Client: The target is zebrafish 8-oxo-dGDP phosphatase NUDT18: MDSQSSILEENLEKILRGEGLEFDSVAEQVDPVTLRKNVCYIVGAVIFNSKEEVLMVQEAKRECYGRWYLPAGRMEECESILEALQREVREEAGIDCQPITLLLVQEQGPRWVRFIFLAEETGGSLKTTAEADDESLQAHWWDRKSPLPLRAHDILSLIDAGLKYRRNPWFPVTQPVDFPCHVVCQRLFLTFISSRADADDRLWLLMSNNNTSHHPRLPIVVSFRTYISKAVSKLIEDCMPSSYISVHIRGILGVQHNGRIPGKTDGICFNTLVLLENTEEGAEIGSPPSLETDCYRWQEVTNQGLKAKIIERIKDGSVLPFQSL

The starting binder is this nanobody: QVQLQESGGGLVQAGGSLRLSCTTSGFKFSYSSMSWFRQAPGEEREFVGAISGKGYRTDYADSVEGRFTISRDNAKNTFYLQMNSLKTEDTAVYYCARDIWNRSYGLTEEYFDYWGQGTQVTVSS

Folding the sequences together gives this model.
């Protein structure tokens, strides 16, 4: 095993554990995104008490005055995603919380992203009507059965996702990690699996061929004006004969964001697990799809322990989904 | 070519049991999460439950939890829906579907790329 293979394998293990990697430069010159100018990030919390009641806040905004919703709000400058979550829950509900895991990432292209967390109460006390302000009127624990006038019903599936996680948790948990990024992008853990009858599957990863890099890198796709989840399809169309290749986004392995320097580190890098399927009749052979460019290459994963971990993630489904709205 | 075929539907008395099968071909079955949906006349298709590729993780709609069990046999490329304590409101056409995501959220059809043709389950009072 040479030193490049060892570095690659170490980096893959970090991503699988949810740790993230330093963000490398992208292949093209792209202007940084800026929070509250050309991107908007929302955080929302699903929090249960010991009776499995869910934390709800009564809206103070005129267009939904008096209606109930999950604690949620926009990220502010110089905040991490987790700091924004804790601030919003405190401001709207009076509750201190500790995030457990991301449950879902919702998106309307790169300009609007909502992070939904499962979290647990760690302190504070419910906001009462005497404490009403522009953030919220009050907060209550909802038994999920009694009639409650909701701002919108989209939160019912989010609450259900939280309940399902509690019944059957996945590991590692998915938390945003503190790594700066200047664009909204995905680092692609892009896999192809080839097999023969009665033989172990072979696992291939798409790698960047970057003459300026000293180490193998996973591909990065930048999202400009399309849904974040759709950016993978453009890479596929650009680099291989795509008419018979189906793209399966298995989920988000990790989220990298820092937010420390407005206008420079306001981006997000999603580490995304993707499985390619060849839908052409009987086409599974010993090699991955031909590449129509020299910008990328297929790398077989020969380390059996690492291969098994990746295949388990593909089969088990223990990864965070995108939801395009 | 991906194919999904349901079987095992029929007429059953309320309180009875029935087992549905979905036989698959044309894809790597053990790499896919699979789900059951159902559709009663005049209603939208409703999520029933899901099972992960290895079968370690299952999920059920509230309306069937505790009564229905999903299992799979990867050697036979088949997964099952065991339905117990059947009620008249369980009457529907039952569909199997392949999950684009390994774990569905939102309980909607857009997360599934291939569907079977369906099998009728009728629960009489």

Where do they meet?

Consultant: With each chain numbered sequentially, not by an antibody scheme, the site includes the target helix carrying I311 to D316, strand residues I193, H248, R250 and E277, and the loop around W170. All three nanobody CDR loops take part. Every structure and binding outcome here is computed rather than measured.

Client: Call the best design so far the parent. Binder Y56, in CDR2, only grazes target E312 and D316. Does Y56K leave binding unchanged?

Consultant: No, predicted binding goes up, and this becomes the parent. K56 forms a salt bridge with target E312 and rests against D316. A positive charge probably suits this acidic patch better than an aromatic ring.

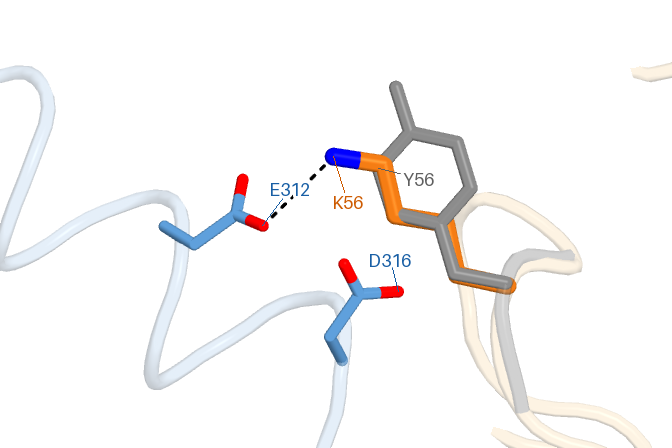
Y56K beside target E312 and D316, with the old side chain gray, the new one orange and target residues blue. In every panel, a dashed line is a polar contact in that particular model; the text counts only contacts that most of the models share.

Client: In CDR3, R103 lies against target W170. What is your verdict on R103H?

Consultant: Neutral; modelled binding is flat, so the parent stays. Histidine meets target P321 instead. Salt bridges to target R167 appear while binder R57 loses hydrogen bonds to the target backbone, changes that may cancel.

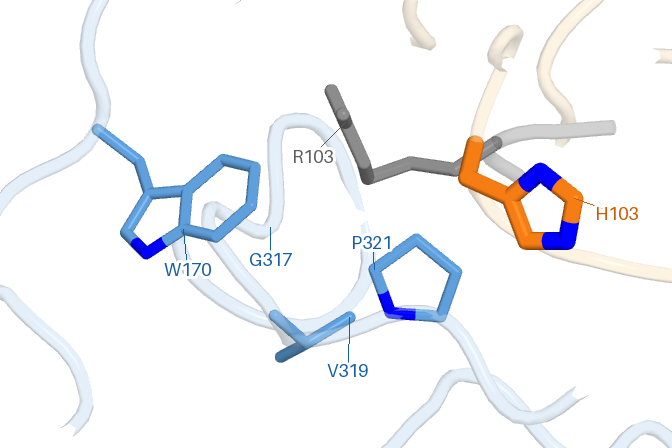
R103H with target W170, G317, V319 and P321.

Client: Binder N102, also in CDR3, contacts target R250 and hydrogen-bonds to the I314 backbone. How would N102L change the interaction?

Consultant: It likely wouldn't, according to the prediction, so N102 stays. Leucine lies along target K315, D316 and G317, and that packing may offset the lost hydrogen bond.

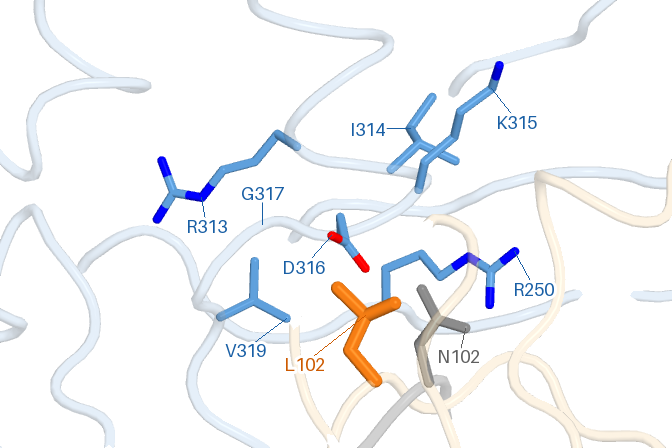
N102L with target R250 and R313 through G317.

Client: Return to binder R103, against target W170. Is R103Y a gain, a loss or neutral?

Consultant: Neutral in the model, and not kept. Tyrosine only brushes target D316 and G317, suggesting that arginine's contact with W170 contributes little.

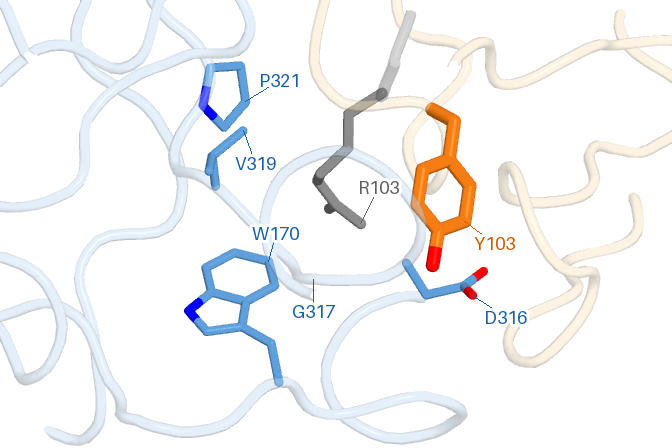
R103Y with target W170, D316, G317, V319 and P321.

Client: In CDR1, Y31 nestles among target I193, D201, I311, I314 and K315, with a hydrogen bond to D201 and a backbone one to R250. Does Y31K bind more tightly than the parent?

Consultant: No; predicted binding is far weaker, so Y31 stays. The model cannot place this design reliably, leaving no new contacts to interpret. A flexible, charged chain is probably a poor replacement for a ring among isoleucines.

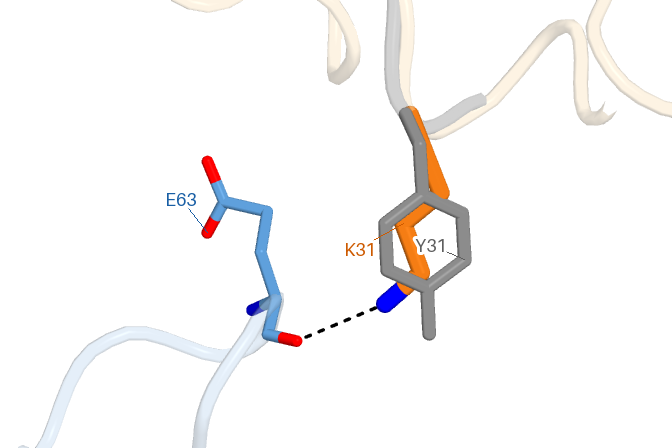
Y31K, with the parent overlaid on the new pose and target E63 drawn.

Client: In CDR2, K54 makes a salt bridge with target E312, touches K315 and D316, and has a backbone hydrogen bond to D316. Is K54T an upgrade?

Consultant: Yes, a predicted upgrade, and it joins Y56K in the parent. Threonine still touches target K315 and D316, and hydrogen-bonds to D316. With binder K56 already pairing with target E312, a short polar group may fit better than another lysine.

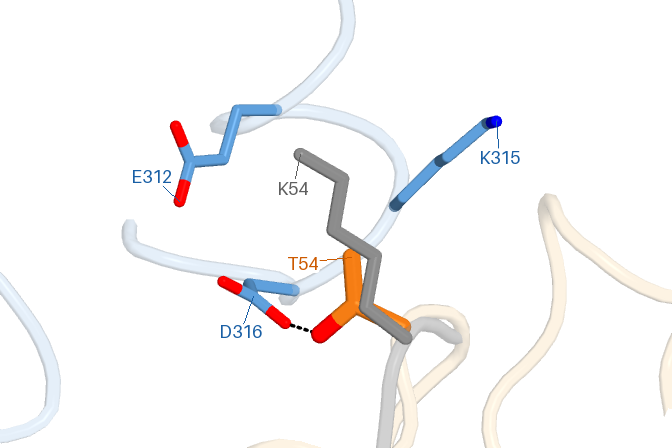
K54T with target E312, K315 and D316.

Client: S32, in CDR1, hardly reaches target R250. Does S32Q leave binding unchanged?

Consultant: Yes, computed binding is about the same, and the parent stands. Glutamine makes no more of R250 than serine does. Binder I100 gains contacts while R98 loses its salt bridge to target E277, perhaps an even exchange.

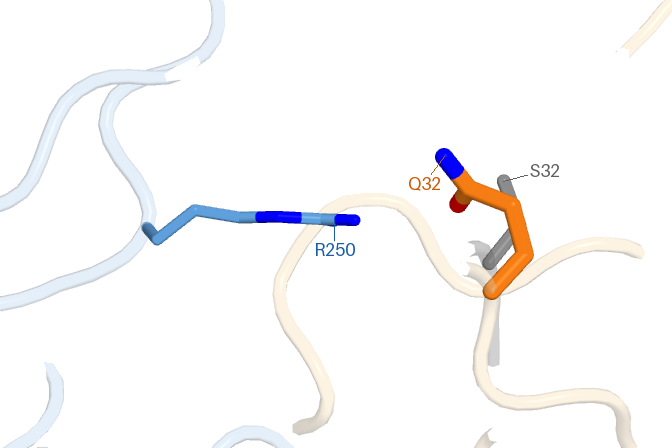
S32Q with target R250.

Client: What verdict would you give S32Y, at that same lightly engaged serine?

Consultant: Favourable; predicted binding goes up, and the substitution carries forward. Tyrosine lies against target H248 and R250 and hydrogen-bonds to E277, while binder S30 gains a hydrogen bond to target K315. The rigid ring seems to cover surface that serine and glutamine leave unused.

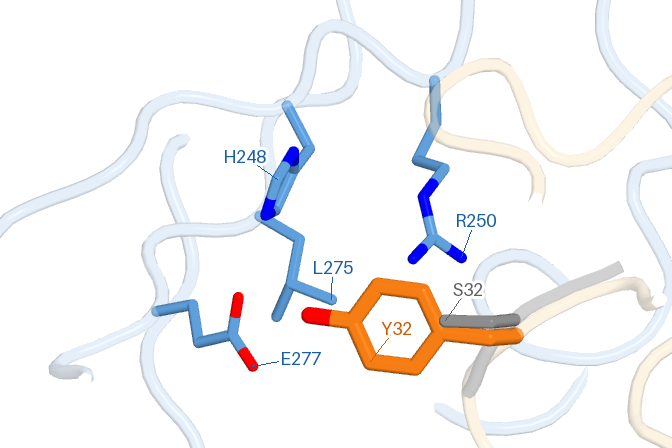
S32Y with target H248, R250, L275 and E277.

Client: Binder Y31 still touches target I193, I311 and K315 and bonds to D201 and R250. How would Y31I change the interaction?

Consultant: It is expected to weaken it, so tyrosine remains. Isoleucine contacts target I193, L275 and K315 but lacks those hydrogen bonds. Hydrophobic bulk alone apparently cannot replace a ring with a polar tip.

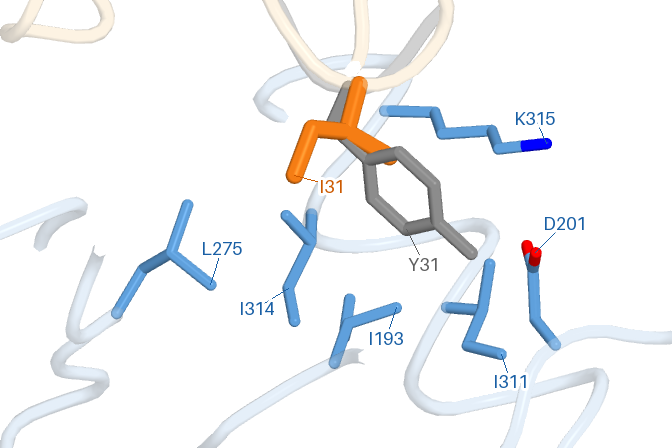
Y31I with target I193, D201, L275, I311, I314 and K315.

Client: In CDR2, G53 makes a backbone-to-backbone hydrogen bond with target K315. Would you label G53Q gain, loss or neutral?

Consultant: A large predicted loss, so G53 stays. Glutamine presses on target K315 and D316 and bonds to the I314 backbone, but the original bond goes and the binder shifts, disturbing CDR1 contacts. There is probably little room for a side chain here.

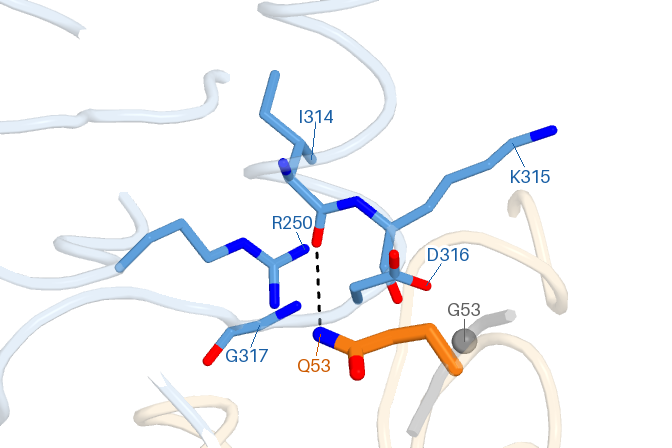
G53Q with target R250 and I314 through G317.

Client: W101, in CDR3, rests on target I249 and F322. Does W101V bind more tightly than the parent?

Consultant: Yes, slightly more tightly in the prediction, making it the new parent. Valine only skims target I249 and R250, so its own contacts don't explain the gain. Binder Y32 acquires a hydrogen bond to target H248, so removing bulk may let neighbours settle.

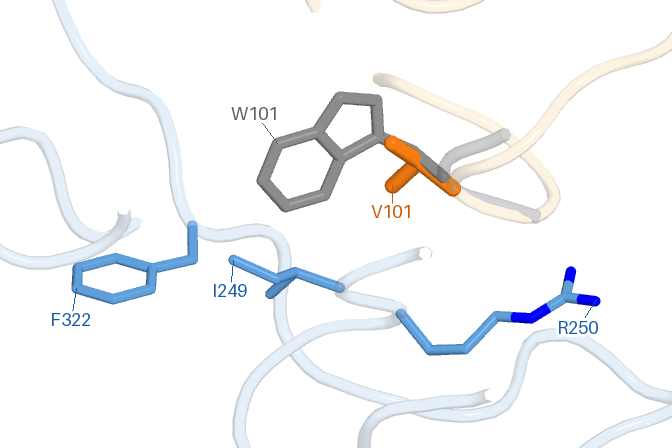
W101V with target I249, R250 and F322.

Client: In CDR2, D59 sits against target K164 in a salt bridge. Is D59W an upgrade?

Consultant: No, more of a sidegrade in the model, and D59 stays. Tryptophan still contacts K164, and its broad ring may make up for the missing charge pair.

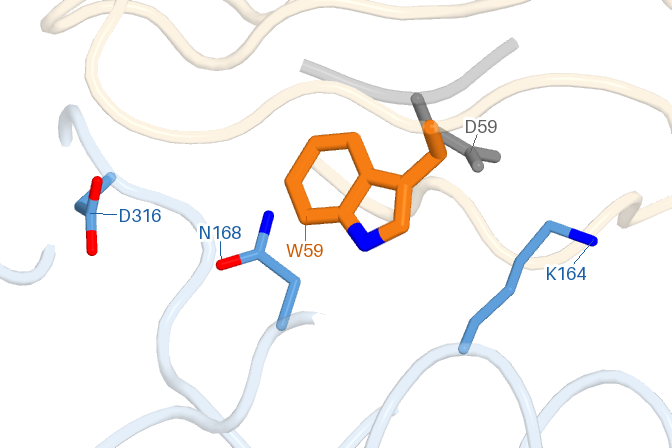
D59W with target K164, N168 and D316.

Client: Back to binder G53 and its backbone bond to target K315. Does G53Y leave binding unchanged?

Consultant: No, predicted binding goes down, and glycine is retained. Tyrosine hydrogen-bonds to target E312 and touches K315 and D316, but again the binder shifts and loses CDR1 contacts. Crowding would fit both substitutions, though size alone doesn't explain why glutamine costs more.

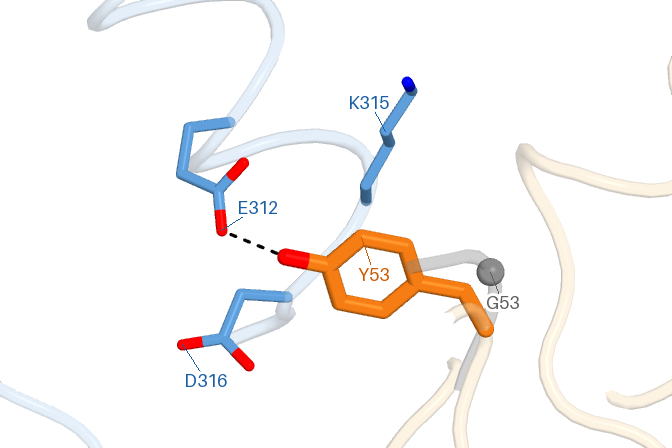
G53Y with target E312, K315 and D316.

Client: Binder R103 still leans on target W170. What is the verdict on R103L?

Consultant: Neutral; computed binding is flat, and the parent is unchanged. Leucine makes only glancing contact with target D316 and G317. Given the histidine and tyrosine results, this side chain seems to matter little.

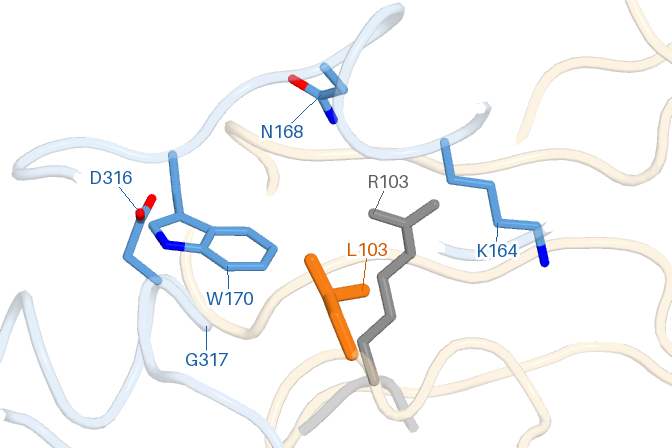
R103L with target K164, N168, W170, D316 and G317.

Client: Which design is best overall?

Consultant: S32Y/K54T/Y56K/W101V, which has a confidently modelled interface and is predicted to bind far better than the start. Its sequence is: QVQLQESGGGLVQAGGSLRLSCTTSGFKFSYYSMSWFRQAPGEEREFVGAISGTGKRTDYADSVEGRFTISRDNAKNTFYLQMNSLKTEDTAVYYCARDIVNRSYGLTEEYFDYWGQGTQVTVSS

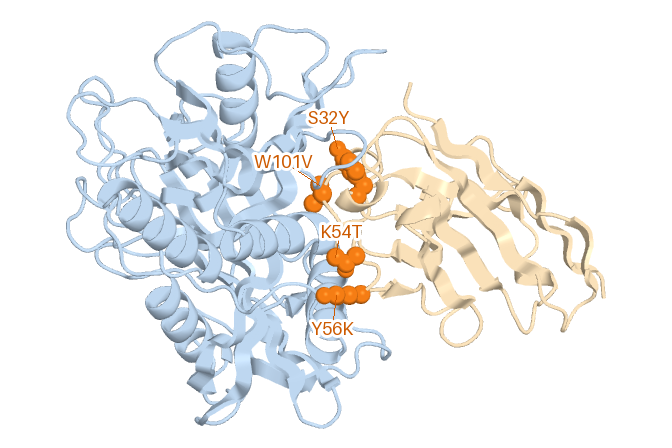
The final complex, with the target pale blue, the binder pale orange and side chains that differ from the start as orange spheres.

Client: So what does this target want from a binder?

Consultant: In CDR1, the predictions favor tyrosines that both pack and hydrogen-bond. Binder Y31 sits among the target's isoleucines and reaches D201, while binder Y32 covers target H248 and R250, bonding to H248 in the final design. In CDR2, they favor glycine at 53 for a close backbone approach to target K315, a small hydrogen-bonding threonine at 54 for target D316, and a positive lysine at 56 for target E312.

CDR3 looks more forgiving. Valine is slightly preferred to tryptophan at binder position 101, and the substitutions at 102 and 103 make little difference, as does tryptophan at 59 in CDR2. What the predictions argue against is trading binder Y31 for a charged or aliphatic residue, or putting a sizeable side chain at 53, even one that makes a new hydrogen bond.